The target is ribonuclease VapC from an Acidimicrobiia bacterium.

Target sequence: MILADTSAWMEYDRGTDSPAHRKLVELIAEGGQNVAVTEPVLMEVLGGANDDQNHQRLYNLLTSLSWLAMNPAADFEGAARINRVCRTSGVAAPGYIVCMIANIAMRTESEILTADQDFHRVAELFPLKFAAMP

Starting minibinder sequence: MSDLTREELVEQFRRGMAQIIRRDDLLSALAYYDFFSGYLDEDLLREAYMAAYVDAGRPADRAAEAWAIFLEAARRYRREREAR

In silico complex, binder last:
Amino acid sequence: MILADTSAWMEYDRGTDSPAHRKLVELIAEGGQNVAVTEPVLMEVLGGANDDQNHQRLYNLLTSLSWLAMNPAADFEGAARINRVCRTSGVAAPGYIVCMIANIAMRTESEILTADQDFHRVAELFPLKFAAMP
Amino acid sequence: MSDLTREELVEQFRRGMAQIIRRDDLLSALAYYDFFSGYLDEDLLREAYMAAYVDAGRPADRAAEAWAIFLEAARRYRREREAR
Repeated sequence: MILADTSAWMEYDRGTDSPAHRKLVELIAEGGQNVAVTEPVLMEVLGGANDDQNHQRLYNLLTSLSWLAMNPAADFEGAARINRVCRTSGVAAPGYIVCMIANIAMRTESEILTADQDFHRVAELFPLKFAAMP
Repeated sequence: MSDLTREELVEQFRRGMAQIIRRDDLLSALAYYDFFSGYLDEDLLREAYMAAYVDAGRPADRAAEAWAIFLEAARRYRREREAR
């Protein structure tokens, strides 16, 4: 399963023709069964929507795809622990939402599709995997 | 990209744990060990921890004792989390 993060969806929504945008177009064109969304990603994508029409379009699109549910008992603490370990190890710590998305991806054995380099900082210390991009 | 092998996971843990041991942050070491205990068995984690201890510049003849002390703390750490 491929978990697309907020930055990948922003590339898609803006139509940037970036590797993340092109990969998402490919995954959706193949039926959307191999790309997933999670609650923190949906929250950030909808929070960035410019108007109600764009909000509804993004909501309908993202909720039509595969879903990797957040686990509050595991993912809040998991995000905090990833952030702490990154800070202590001399890795510039990613924000808590990046750490949470990374924890969800590792817990669900998923690959991250992202345009945000902060996930690569997590991958220096944790077994985070990345989707291939064109 | 292939999934990480057991050997790649052991090496990642060894390298990361060495960085944490150099910083002398027990809480981060416990959290990191607990995370990797979901991927690797205790025997592999023991070997990797002892190697990380030496990689961090600690005395090799103290590595087995350091592991024994750390493991007791790690078991307490896990029990406290599971009690919540």

Every structure here is a computed model of binder and target together, and every outcome is a prediction rather than a measurement.

## Round 1: Q12D and L27F

The binder mutations Q12D and L27F come out far behind in the prediction. Originally, Q12 in helix 1 hydrogen-bonds to the backbone of target A123 and F126, while L27 in helix 2 rests against target R84. The variant cannot be placed reliably, so its contacts offer no explanation. The starting sequence remains the working design.

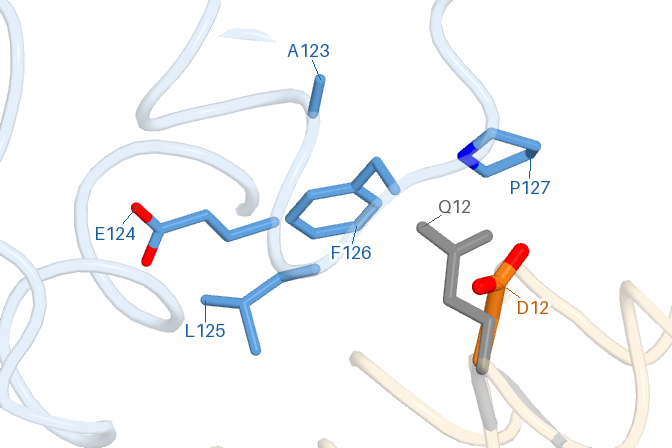
Q12D overlaid on the earlier pose near target A123 and F126, with the old side chain gray, the new one orange and target residues blue. Dashes in these pictures mark polar contacts in a single prediction; the description keeps to bonds found in a majority of the models.

## Round 2: Q19E and R23T

Q19E with R23T is predicted to be harmless but no improvement, and is not kept. Binder position 19 loses its faint contact with target S89 and L125. T23 still touches target T88 without arginine's hydrogen bond to its backbone, suggesting that this bond is dispensable.

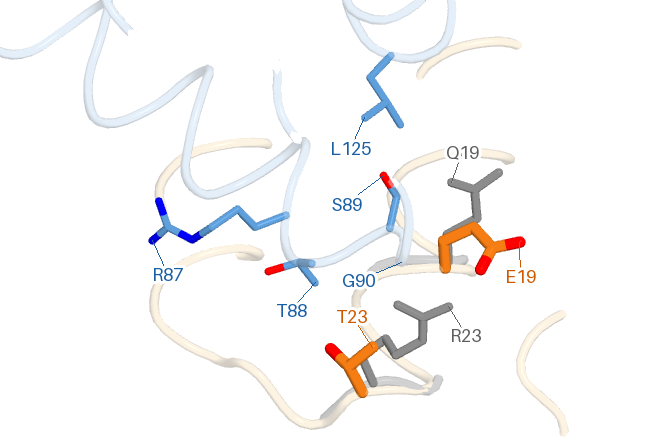
R23T and Q19E beside target T88, S89 and L125.

## Round 3: Q19D and S28D

Q19D and S28D are expected to hurt badly and are discarded. Binder S28 had hydrogen-bonded to target T88. A carboxylate may be costly in this close contact, but the variant gives no dependable model, and Q19D could also contribute.

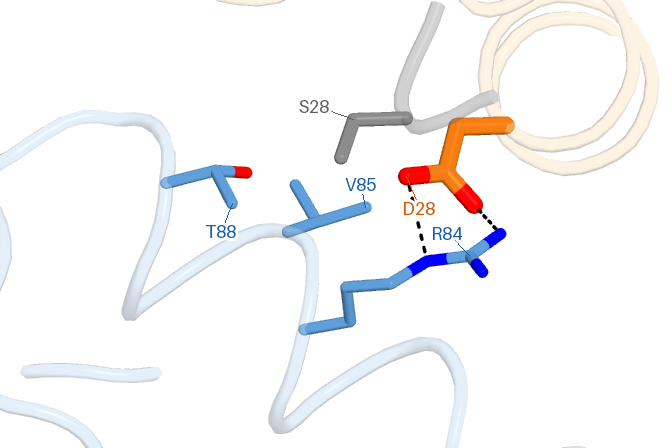
S28D beside target R84, V85 and T88.

## Round 4: L4F and A31M

With L4F and A31M, the binder comes out ahead in the prediction. In the N-terminal loop, F4 extends leucine's contact with target P127 to L128 and K129. In helix 2, M31 trades a backbone hydrogen bond to target R81 for packing against target R81 and R84. Both larger side chains plausibly bury more surface, though neither is tested alone. Both enter the working design.

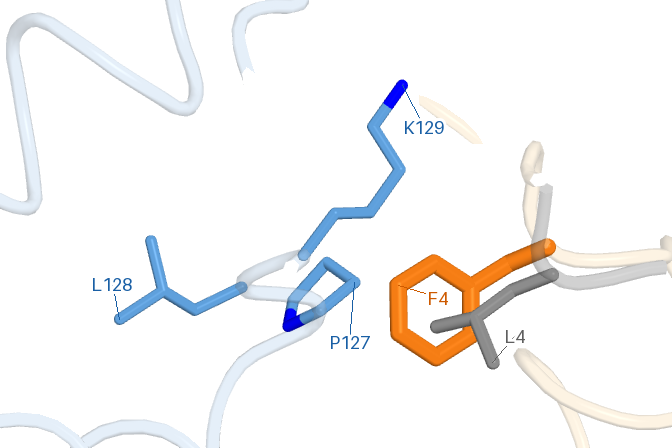
L4F beside target P127, L128 and K129.

## Round 5: R23N and Y32I

The predicted effect of R23N and Y32I is negative, so both are dropped. N23 hydrogen-bonds to the backbone of target T88. I32 still meets target V85, but loses tyrosine's packing against target L125 and F126 and its hydrogen bond to the L125 backbone. Isoleucine's shorter reach is the likelier cause.

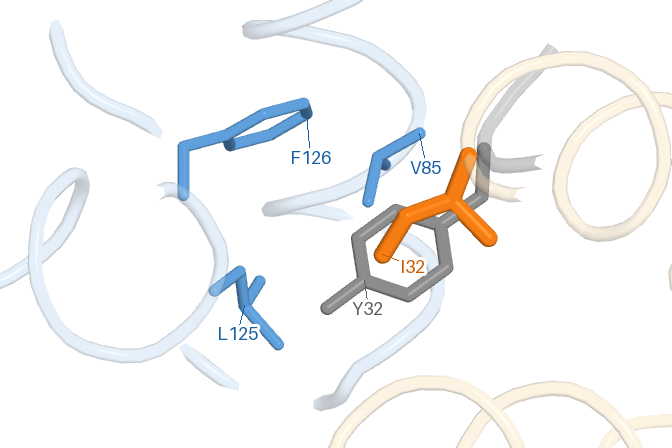
Y32I among target V85, L125 and F126.

## Round 6: R23Y and Y39L

R23Y and Y39L leave the prediction about level, and the working design stands. Y23 adds target S89 to the existing T88 contact, while L39 only grazes target P127, which binder F36 also releases. Gains and losses may cancel.

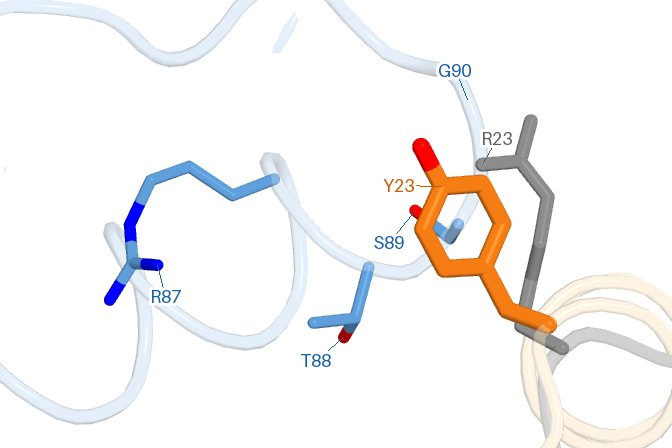
R23Y beside target T88 and S89.

## Round 7: S2R and S28A

S2R and S28A are predicted to be helpful and are carried forward. Binder R2, like serine, merely brushes target K129. A28 replaces hydrogen bonds to target R84 and T88 with packing, and binder I20, R23 and D25 gain interactions with target T88. Alanine may let this region settle more snugly, although its effect is not isolated.

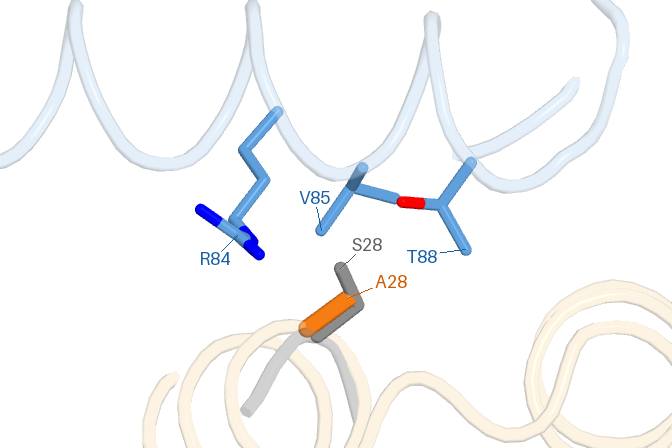
S28A beside target R84, V85 and T88.

## Round 8: G16Y, M31Q, F35I and R81Y

Together, G16Y, M31Q, F35I and R81Y are predicted to be very harmful and are rejected. Binder F35 had lain against target R81, M106, F126 and P127, and the binder's own R81 had paired with target E77. With the variant's placement uncertain, the cause cannot be traced.

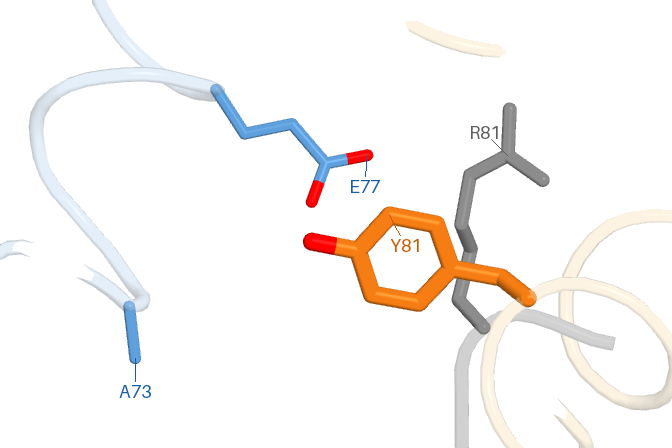
Binder R81Y overlaid on the earlier pose near target A73 and E77.

## Round 9: Q19R and R78Q

Q19R and R78Q make little predicted difference and are not adopted. R19 keeps the contact with target S89 and adds a salt bridge to target E124, while binder D34 pairs with target R81. Binder position 78 has no stable contact either way. New salt bridges need not help, perhaps because charged groups must shed water to form them.

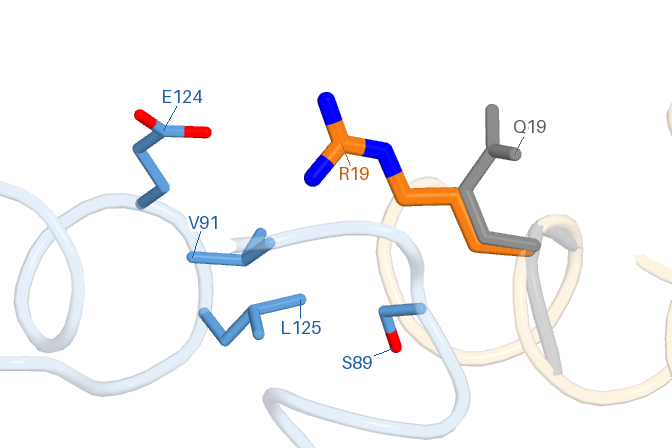
Q19R near target S89 and E124.

## Round 10: Q12H, D25L, L27F and F35D

Q12H, D25L, L27F and F35D fall far behind in the prediction and are set aside. No trustworthy complex emerges. Chemically, leucine cannot reproduce binder D25's salt bridge to target R84 or hydrogen bond to target T88, and aspartate seems ill suited to F35's largely nonpolar site.

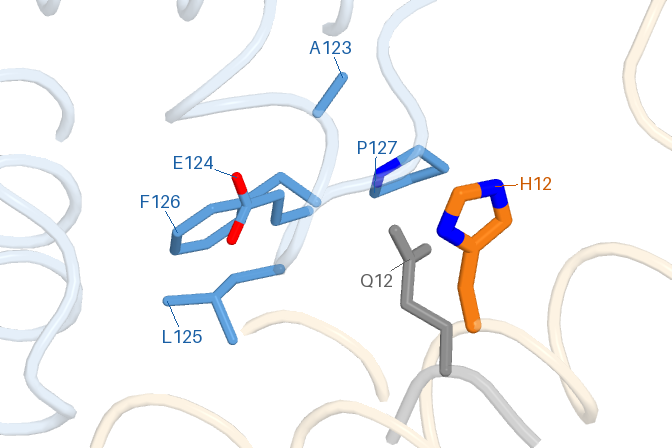
Q12H near target A123, L125 and F126.

## Round 11: F35Q and R84L

F35Q with R84L has a strongly negative predicted effect, and neither is kept. Q35 hydrogen-bonds to target R81 but loses target M106 and P127, while binder L84 forfeits the salt bridge to target E77. The new hydrogen bond apparently cannot repay these losses.

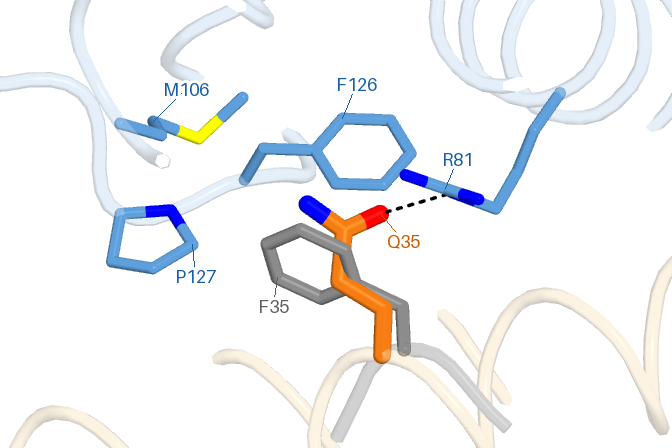
F35Q among target R81, M106, F126 and P127.

## Round 12: Q19R, M31F, M50L and A64G

Q19R, M31F, M50L and A64G are expected to help, and all join the working design. The salt bridges of round 9 return. F31 keeps methionine's packing against target R81 and R84 and adds a backbone hydrogen bond to the former. Binder positions 50 and 64 make no lasting target contact. Since Q19R with R78Q was neutral, F31 is a plausible contributor, but the credit cannot be divided.

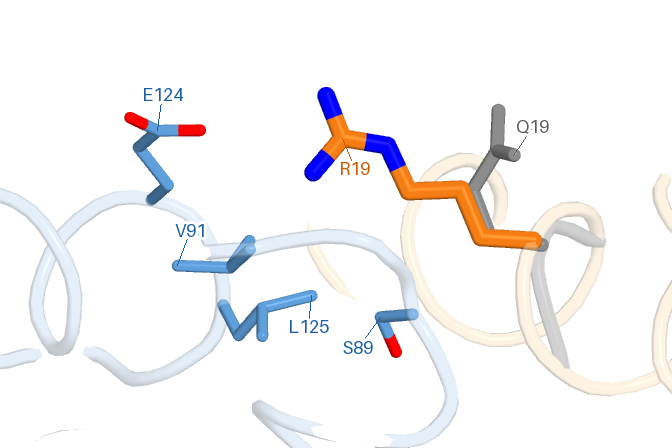
Q19R with target S89, V91, E124 and L125.

## Round 13: F4W and D34Q

F4W and D34Q come out behind in the prediction and are dropped. W4 hydrogen-bonds to the backbone of target P127 and L128 but no longer packs against L128. Neutral Q34 loses the salt bridge to target R81, and binder F31's hydrogen bond to that arginine disappears too. Either mutation could be responsible.

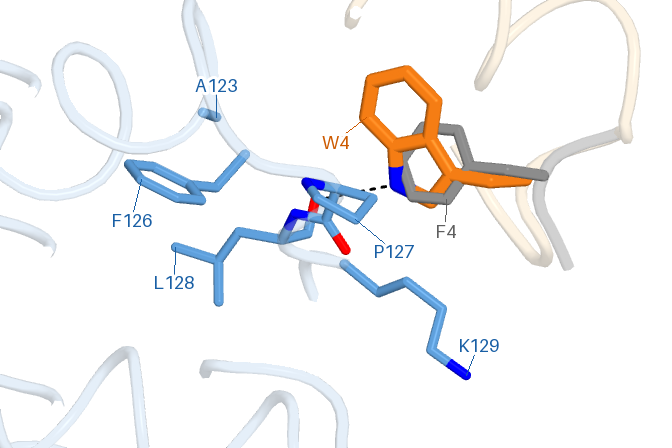
F4W beside target P127, L128 and K129.

## Round 14: F4V and D34S

F4V and D34S are expected to hurt greatly, so the working design stays. V4 only skims target K129, and S34 makes no stable contact. The salt bridge to target R81 is lost as in round 13, so the larger drop may reflect valine's failure to cover the target loop.

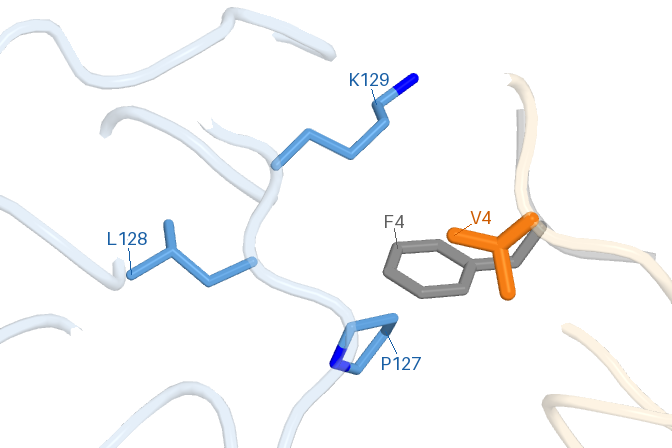
F4V beside target P127, L128 and K129.

## Round 15: M1K, Q12M, F35L and R84K

The combination of M1K, Q12M, F35L and R84K is predicted to be harmful and is not retained. M12 packs like glutamine but lacks the amide that bonds to the target backbone, and L35 no longer reaches target M106. At the binder's ends, K1 loses target E111 and K129, and K84 loses target E77. Any of these losses may matter.

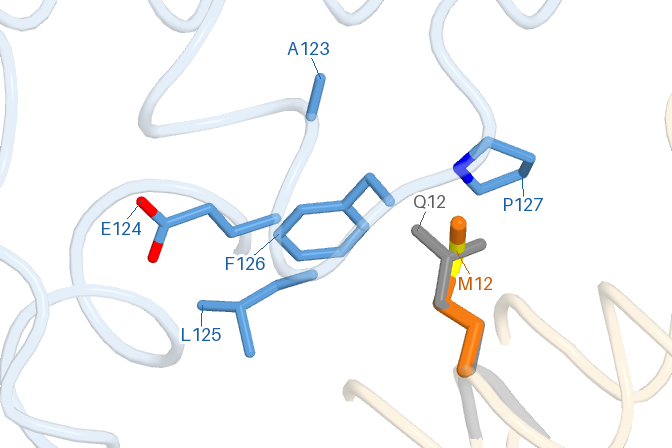
Q12M near target A123, F126 and P127.

## Round 16: L27A and D34N

For L27A and D34N, the predicted effect is negative, and both are discarded. A27 scarcely reaches target R84, from which binder A28 and F31 also withdraw. N34 resembles aspartate in size yet loses target R81, suggesting that charge matters here.

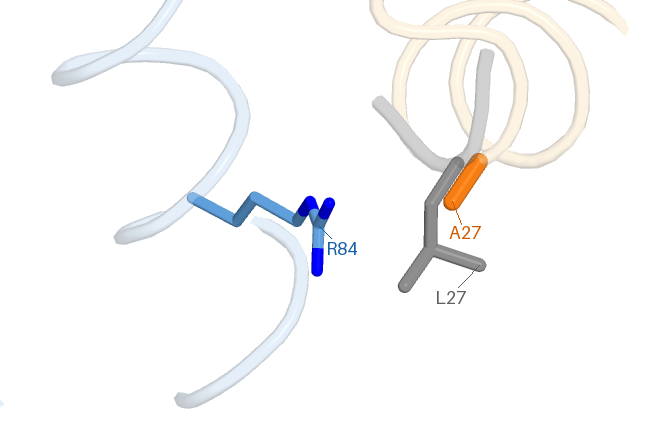
L27A beside target R84.

## Round 17: L9Y, Q12L, A28V and Y77R

L9Y, Q12L, A28V and Y77R put the variant far behind in the prediction and are rejected. Y9 retains contact with target P127, and V28 adds target V85. However, L12 loses the hydrogen bonds to the target backbone, and R77 replaces a hydrogen bond to target R81 with a nearby like charge. Lost polar contacts and repulsion probably outweigh the extra packing.

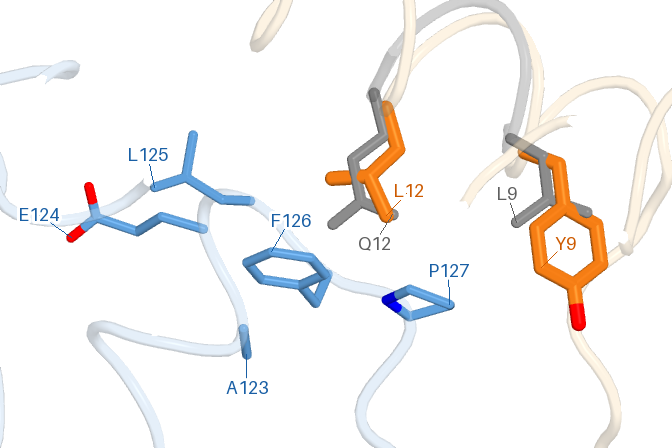
Q12L and L9Y near target A123, F126 and P127.

## What the predictions favor

The best design is that of round 12, predicted to be far ahead of the start. It carries S2R, L4F, Q19R, S28A, A31F, M50L and A64G.

Final sequence: MRDFTREELVEQFRRGMARIIRRDDLLAALFYYDFFSGYLDEDLLREAYLAAYVDAGRPADRAGEAWAIFLEAARRYRREREAR

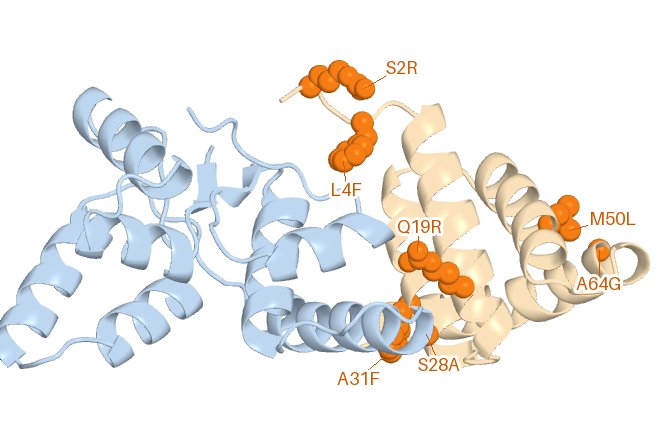
The final complex, with the target pale blue, the binder pale orange and side chains that differ from the start as orange spheres.

Because mutations always come in groups, preferences at single positions are inferences. The predictions favor aromatic coverage of the target's L125 to K129 stretch by binder F4, Y32 and F35, supported by L9, F36 and Y39. Within that patch, they favor glutamine at binder position 12, whose amide can bond to the target backbone.

Along the target helix bearing R81, R84 and T88, the favored binder has leucine at 27, a small alanine at 28 and a large hydrophobic residue at 31. Binder D25 and D34 flank these and pair with the target's arginines, while binder Y77 and R84 add polar contacts. Binder positions 19 and 23 appear more tolerant.

The predictions argue against smaller or polar replacements for the aromatics at binder positions 4, 32 and 35, against losing Q12's amide or D34's charge, and against an acid at 28 or a positive charge at 77.